The target is the bacterial tRNA threonylcarbamoyladenosine biosynthesis protein TsaE.

Target sequence: MFIENLKETLNLGKKLSHKLNPQSIVLLQGPIGAGKTSFVQGIAKGLSISEDITSPTFALSHHYNSGKIPLIHLDLYRLGDVSSAKEVFFSEEEEAIQRQAILVIEWPELIEPVINNFWKIEISYAKDYGRNYEIRDPKNLLTFS

Starting minibinder sequence: LVNFFDPPEKTKAQIREVLANPDQHSLVDLERVEVWSRKGIKRTTDPEVKRLAIQLRDAARAAIARKEAAQ

Structure prediction before any mutation:
């Protein structure tokens, strides 16, 4: 799927938000500057979250509680080993269960093998400042309402 | 598997179920439980939940070690 600009990125995230439920996990994979955080802003807008979405690269996670469904935004970029990434993921996974939140994860590569049910969003650079998005729903469990 | 935010009696029953046969659970589930039990130890105000969470942490660590040795 070709996406031309920021407005289309935000709209795509908003459309995805309508398919997400409490405890849904969304994995965002793509190069630096591909628009992962802008896509999360689109999700947040679809959830009616009023806070500004900022990148959690240094804090590892940000929690947003103002919308229809709480959102936990996690970024594993700075974690260099599987053990550290699992520690953070399992901890935030518990918080998502407790809060009935959606869990959105940037740079998920180290922990993807431990997750059974997730949306996967793959972003790549395309021509003319565009992006290619590949969206995959949970393989064996589709929870559209 | 174990929800430390459930009422204490429900959480205790969940912990005891895992303690009865830790090895029946997957490596990933045991790793999850090891993390969650460490958090439960620090958060809980129920003394028996705390004691069971310590046992759960130790049992999960031992089961993880057994599964890794068998690979």
């Amino acid at each position: 799927m070709f996406i031309e600009n920021l407005k289309e990125t935000l709209n795509l995230g908003k459309k995805l938000s309508h398919k997400l439920n409490p405890q849904s996990i969304v994995l965002l994979q793509g190069p630096i500057g591909a628009g992962k955080t802008s896509f999360v802003q689109g999700i947040a807008k679809g959830l009616s979250i009023s806070e500004d979405i900022t990148s959690p690269t240094f804090a590892l996670s940000h929690h947003y509680n103002s919308g229809k469904i709480p959102l936990i935004h996690l970024d594993l970029y700075r974690l260099g080993d599987v053990s550290s990434a699992k520690e953070v993921f399992f901890s935030e996974e518990e918080e998502a269960i407790q809060r009935q939140a959606i869990l959105v994860i940037e740079w998920p590569e180290l922990i993807e093998p431990v997750i059974n049910n997730f949306w996967k969003i793959e972003i790549s650079y395309a021509k003319d400042y565009g992006r290619n998005y590949e969206i995959r729903d949970p393989k064996n469990l589709l929870t559209f309402s | 598997l174990v929800n430390f935010f459930d009422p204490p009696e429900k959480t205790k029953a969940q912990i005891r179920e895992v303690l009865a046969n830790p090895d029946q659970h997957s490596l990933v589930d045991l790793e999850r439980v090891e993390v969650w039990s460490r958090k439960g130890i620090k958060r809980t105000t129920d003394p028996e939940v705390k004691r069971l969470a310590i046992q759960l942490r130790d049992a999960a660590r031992a089961a993880i070690a057994r599964k890794e040795a068998a690979q």

All structures here are computed models, and the binding outcomes drawn from them are predictions rather than measurements.

Design 1. The starting sequence is the incumbent, the best design so far. If you tried R43Q in its second helix, what outcome would you anticipate for predicted binding?

Result: A decline. Binder R43 forms salt bridges with target E94 and E95, whereas glutamine makes no lasting contact. A shorter, neutral side chain probably lacks the reach and charge that these acidic residues call for.

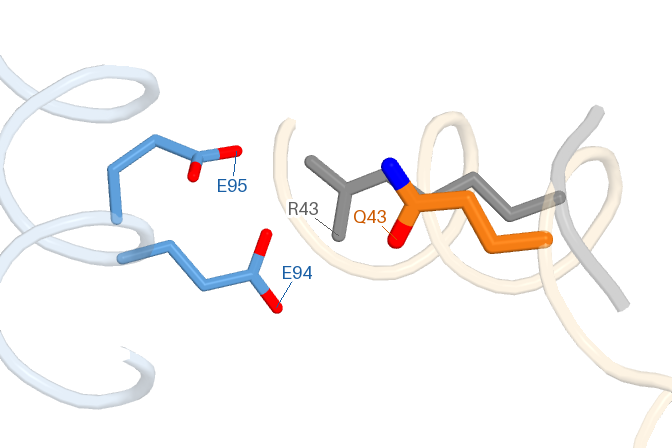
R43Q beside target E94 and E95, with the old side chain gray, the new one orange and the target residues blue. Dashes in these pictures mark polar contacts in a single prediction; only those that persist from model to model count as bonds in the text.

Design 2. Which bin does the helix 2 mutation W36V belong in: predicted stronger binder, weaker binder, or no change?

Result: Weaker binder, by a wide predicted margin. The tryptophan hydrogen-bonds to the backbone of target F90 and lies against E93, E94 and I97. Valine keeps only the E94 contact. New hydrogen bonds from binder R32 and R43 apparently cannot make up for the missing ring.

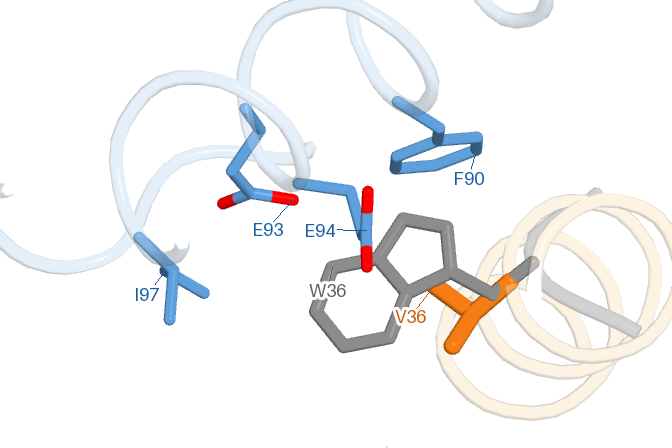
W36V with target F90, E93, E94 and I97.

Design 3. Suppose R43T were present. Would you expect a poorer binder than the incumbent?

Result: Yes, a poorer one is predicted. Like glutamine, threonine gives up the salt bridges to target E94 and E95 and finds no steady partner. Polarity alone seems insufficient here.

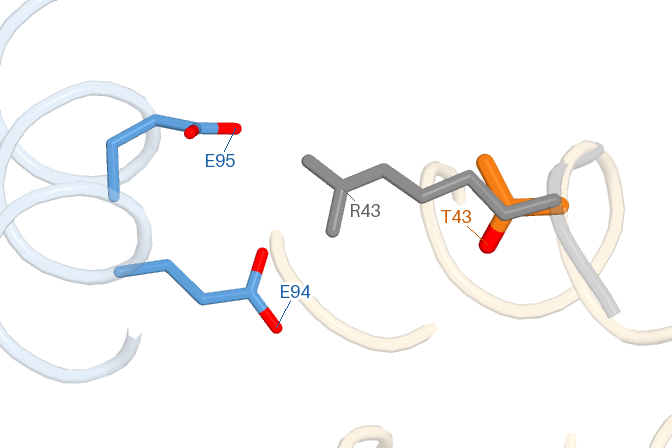
R43T near target E94 and E95.

Design 4. What would you anticipate for predicted binding if you tried R32Y in the binder's second helix?

Result: A large decline. The arginine rests against target F90 and E93 and forms a salt bridge with the latter. Tyrosine cannot supply that charge, which may explain the loss, but this design cannot be placed reliably on the target, so its contacts are unknown.

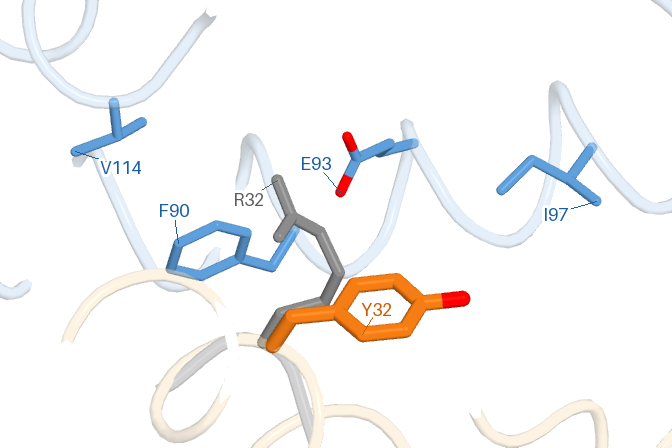
R32Y overlaid on the incumbent's pose, with target F90, E93, I97 and V114.

Design 5. How would you sort R32H: stronger predicted binding, weaker, or no change?

Result: Much weaker predicted binding. Again the modelled placement is uncertain. Histidine is short and mostly neutral, so it is unlikely to reproduce the way arginine leans on target F90 while pairing with E93.

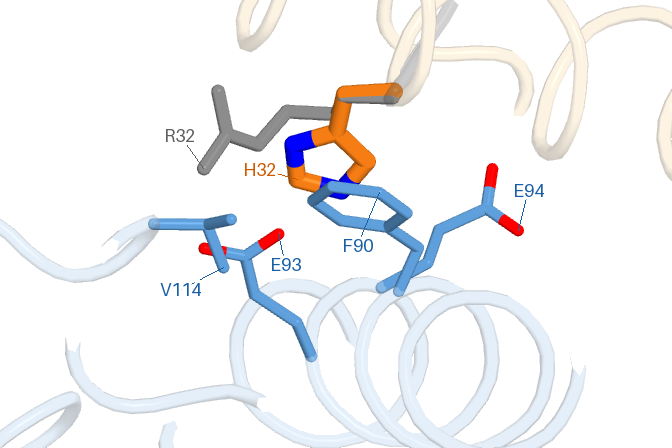
R32H overlaid on the incumbent's pose, with target F90, E93, E94 and V114.

Design 6. Suppose helix 2 carried E31L. Would the binder be predicted to hold the target less well?

Result: Yes, less well. Binder E31 touches target K86 and F90 and forms a salt bridge with K86. Leucine retains only the F90 contact. Pairing with the lysine appears to be worth more than a greasier side chain beside the aromatic ring.

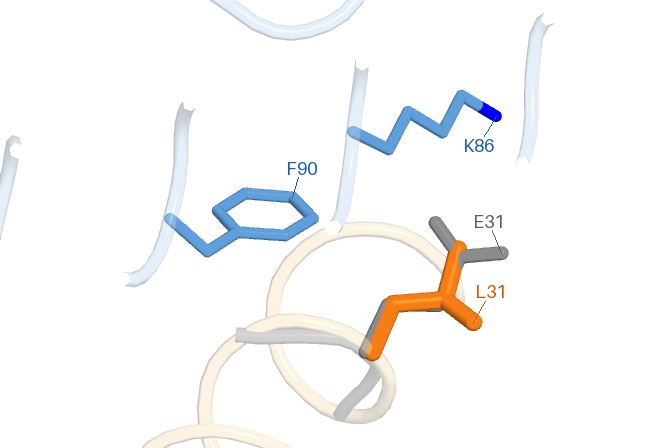
E31L with target K86 and F90.

Design 7. If you tried R38M, also in helix 2, how would you expect binding to respond?

Result: A predicted decline. The arginine's salt bridge to target E87 disappears, and methionine makes no persistent contact. Since methionine is also long and flexible, the missing charge is the likely cause.

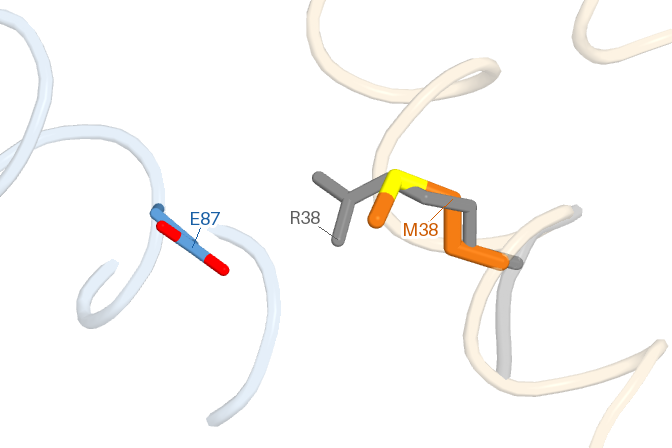
R38M beside target E87.

Design 8. F5V changes a loop near the binder's N-terminus. Is the prediction a stronger binder, a weaker binder, or no change?

Result: Essentially no change, so the incumbent stays. Phenylalanine lies against target E94 and Q98, while valine touches I97 and Q98. Elsewhere, binder R32 gains a hydrogen bond to the backbone of target V114, and binder V28 loses touch with target F90. These exchanges may roughly cancel, and the loop does not seem to need an aromatic ring.

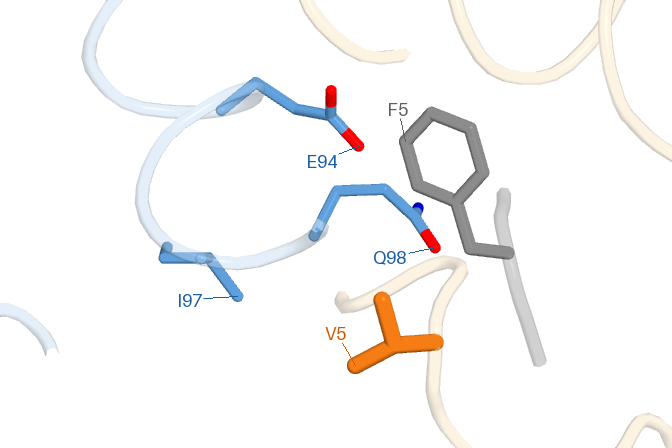
F5V with target E94, I97 and Q98.

Design 9. With R38W present, would modelled binding be poorer?

Result: Yes, far poorer. Tryptophan forfeits the salt bridge to target E87 and makes no stable contact, although binder R32 gains the hydrogen bond to target V114. Methionine loses the same bridge at less cost, so bulk may add a penalty, but the contacts do not show why.

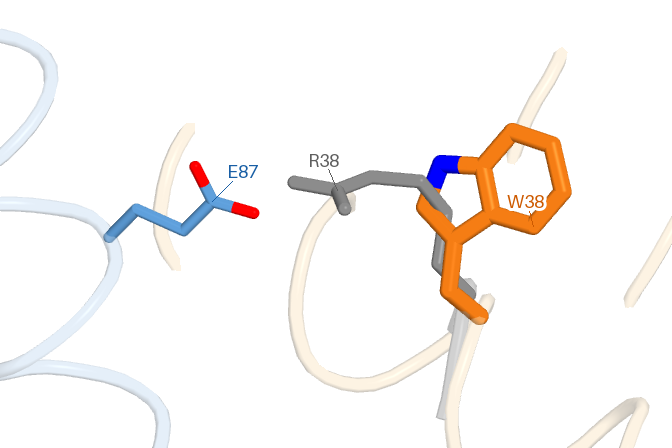
R38W beside target E87.

Design 10. What predicted effect would you anticipate from K39Y in the binder's second helix?

Result: A steep decline. The lysine sits against target S91, hydrogen-bonds to its side chain and backbone, and forms salt bridges with E94 and E95. The tyrosine design yields no trustworthy arrangement of the complex. A rigid, neutral ring is plausibly a poor match for this acidic spot.

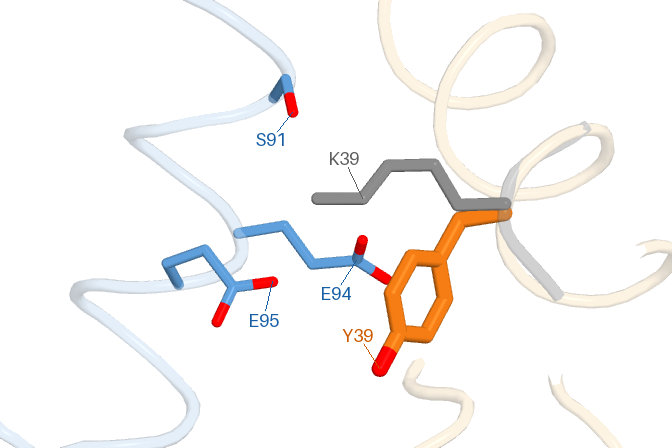
K39Y overlaid on the incumbent's pose, with target S91, E94 and E95.

Design 11. Where does W36F fall in the predictions: stronger binder, weaker binder, or no change?

Result: A weaker binder is predicted. Phenylalanine still touches target E94 and I97 but loses E93 and cannot donate a hydrogen bond to the F90 backbone. Among other shifts, binder R43 loses its bridge to target E95. The setback is smaller than with valine, suggesting that a ring preserves part of tryptophan's contribution.

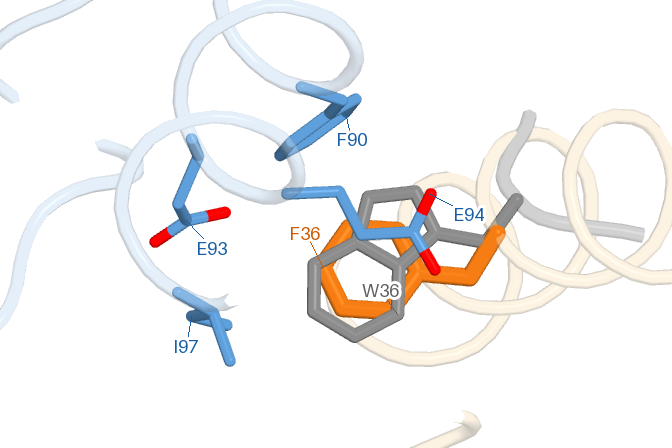
W36F with target F90, E93, E94 and I97.

Design 12. Suppose the binder carried R32M. Would its predicted binding be poorer?

Result: Yes, much poorer. No dependable pose emerges, so any explanation is tentative. Methionine could mimic arginine's hydrocarbon stem against target F90, but it offers no charge to E93.

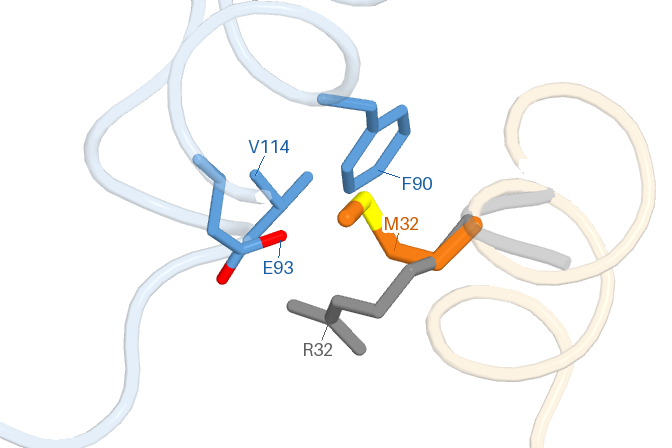
R32M overlaid on the incumbent's pose, with target F90, E93 and V114.

Design 13. If you tried R32K, what would you anticipate for computed binding?

Result: A large decline. Lysine keeps the contact with target F90 and the salt bridge to E93, losing only the close packing against E93. That modest difference hardly explains so large a drop. It suggests that arginine's broad, flat guanidinium group matters beyond its charge.

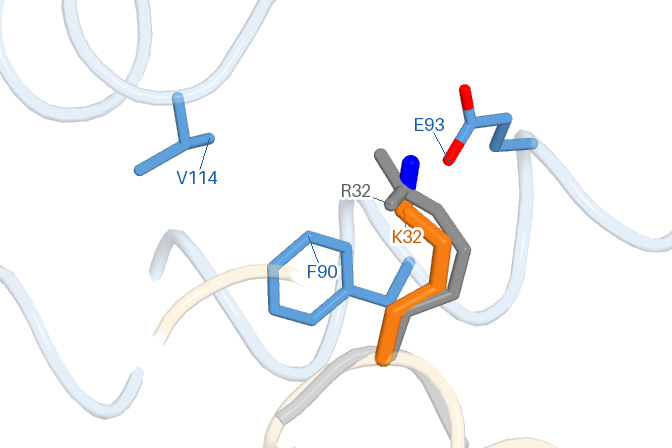
R32K with target F90, E93 and V114.

Design 14. Would you class W36H as a predicted stronger binder, weaker binder, or no change?

Result: Weaker binder, in the model. Histidine keeps the hydrogen bond to the target F90 backbone and touches F90 and E94, but no longer reaches E93 or I97. Taken with W36F, this implies that tryptophan serves both as a hydrogen-bond donor and as a wide packing surface.

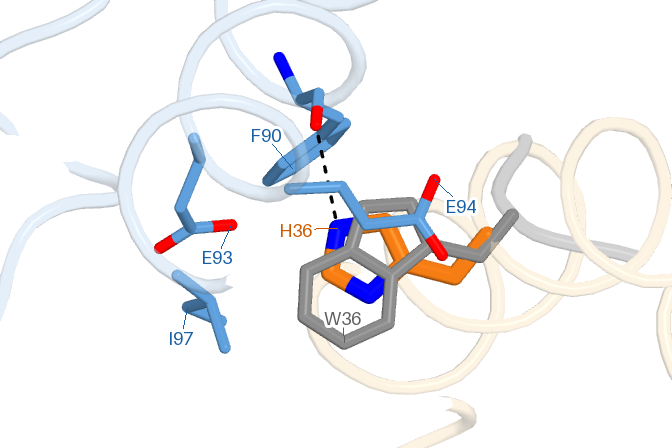
W36H with target F90, E93, E94 and I97.

Design 15. Suppose K39R were present. Would you expect a poorer binder of the target?

Result: No, a better one is predicted, and K39R is carried forward in the new incumbent. Arginine keeps the salt bridges to target E94 and E95 and rests against E95 as well as S91. The hydrogen bonds to S91 are lost, as are binder V35's contact with target S91 and binder R43's bridge to target E94. A broader charged group may fit the neighbouring glutamates better, though the contacts alone do not settle it.

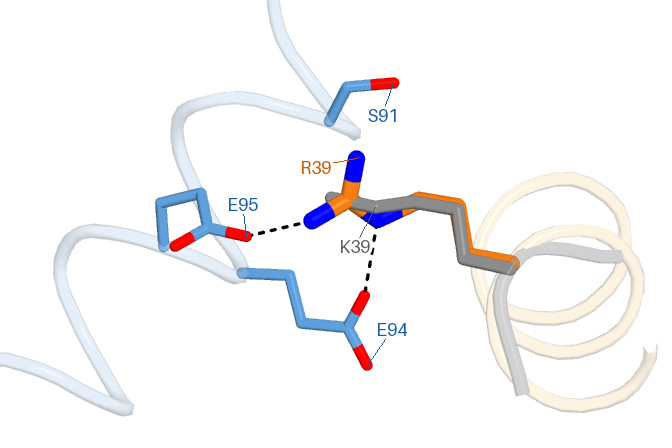
K39R with target S91, E94 and E95.

Design 16. If you added V35Y to helix 2 of this incumbent, what predicted outcome would you anticipate?

Result: A sharp decline. The valine sits against target F90, and with tyrosine the binder has no reliably modelled position. Binder residue 35 lies amid the helix's contacting residues, where there is probably too little room for a large ring.

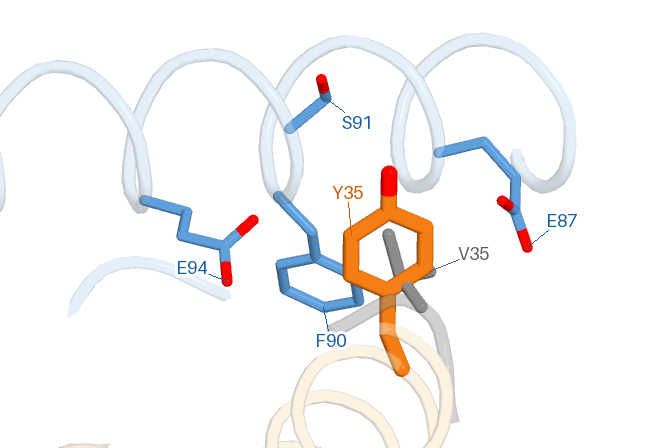
V35Y overlaid on the incumbent's pose, with target E87, F90, S91 and E94.

Design 17. Which bin suits V28A, early in helix 2: stronger predicted binding, weaker, or no change?

Result: Weaker predicted binding. Valine touches target F90 and V114, whereas alanine reaches only V114. Reduced coverage of this hydrophobic patch seems to outweigh the hydrogen bond that binder R32 gains to the target V114 backbone.

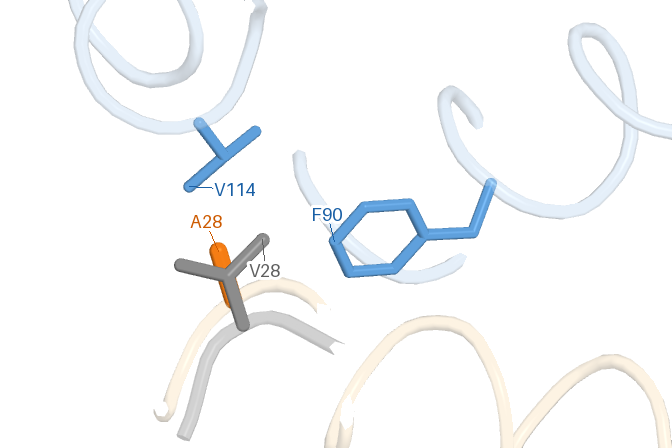
V28A with target F90 and V114.

Design 18. Suppose the binder's loop carried F5H. Would modelled binding be poorer than the incumbent's?

Result: Yes, poorer. Histidine keeps the contacts with target E94 and Q98, adds I97 and hydrogen-bonds to E94. Binder R32, V35 and R39 also gain contacts, while binder E31 stops packing against target K86. These changes are mostly gains and do not account for the decline.

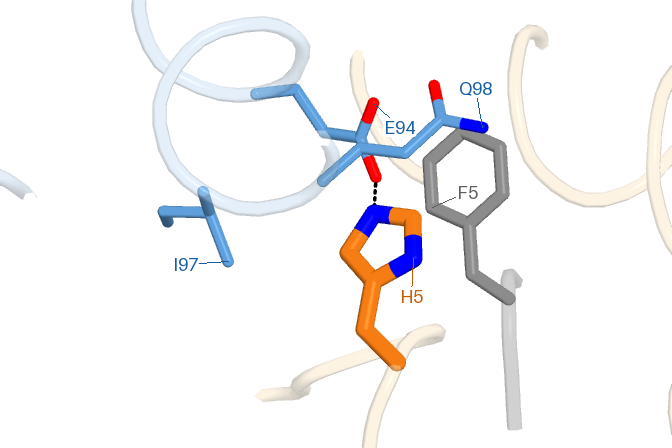
F5H with target E94, I97 and Q98.

Design 19. If you tried F5R in the incumbent, what would you anticipate for predicted binding?

Result: An improvement, and F5R is kept. Arginine leaves target E94, stays against Q98 and reaches I97 and Q100. Binder R39 gains a hydrogen bond to target S91. As with F5H, binder R32 bonds to the target V114 backbone, binder V35 regains target S91, and binder E31 loses its packing against target K86, so those shifts cannot by themselves explain the gain. Arginine's longer reach and its positive charge near an acidic surface may make the difference, though it forms no salt bridge.

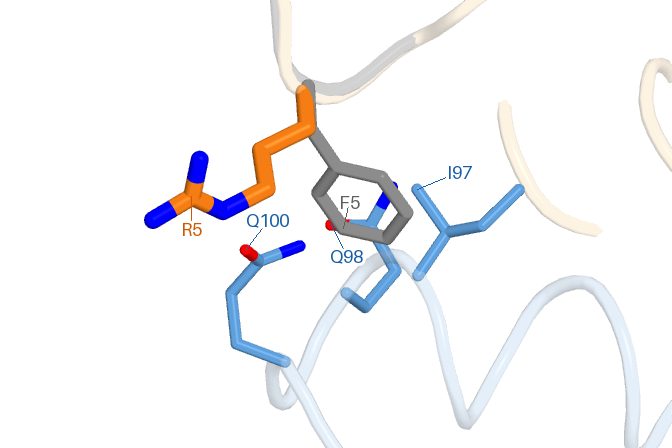
F5R with the previous binder overlaid on the new pose, beside target I97, Q98 and Q100.

The best design overall combines K39R and F5R. It is predicted to bind better than the starting sequence, and its interface is modelled with confidence.

Final sequence: LVNFRDPPEKTKAQIREVLANPDQHSLVDLERVEVWSRRGIKRTTDPEVKRLAIQLRDAARAAIARKEAAQ

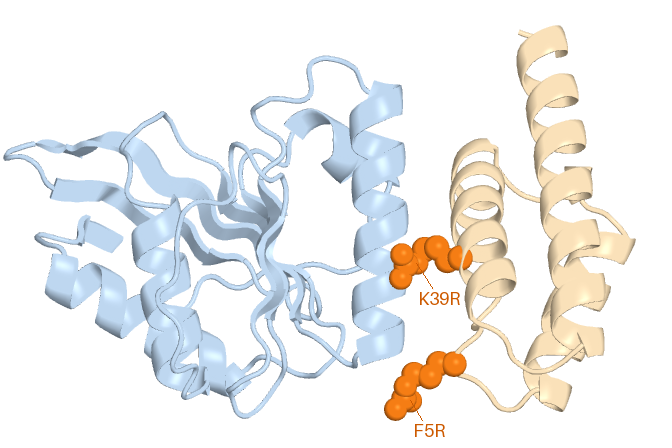
The final complex, with the target pale blue, the binder pale orange and the side chains that differ from the start as orange spheres.

The predictions favor a binder helix that meets TsaE's acidic surface with long, positive side chains: R32 for target E93, R38 for target E87, and R39 and R43 for target E94 and E95. Arginine outperforms lysine at binder positions 32 and 39. Binder E31 supplies the opposite charge for target K86. Binder E34 sits near the like-charged target E87, a possible liability that remains untested.

Around target F90 and V114, the models favor compact valines at binder positions 28 and 35, and tryptophan at 36 for its broad ring and its hydrogen bond to the target backbone. Binder loop position 5 is more tolerant, with arginine doing best and histidine faring worse than phenylalanine. The changes to avoid in the binder are neutralizing the salt-bridging residues, shrinking V28 or W36, and placing aromatic rings at 32, 35, 38 or 39.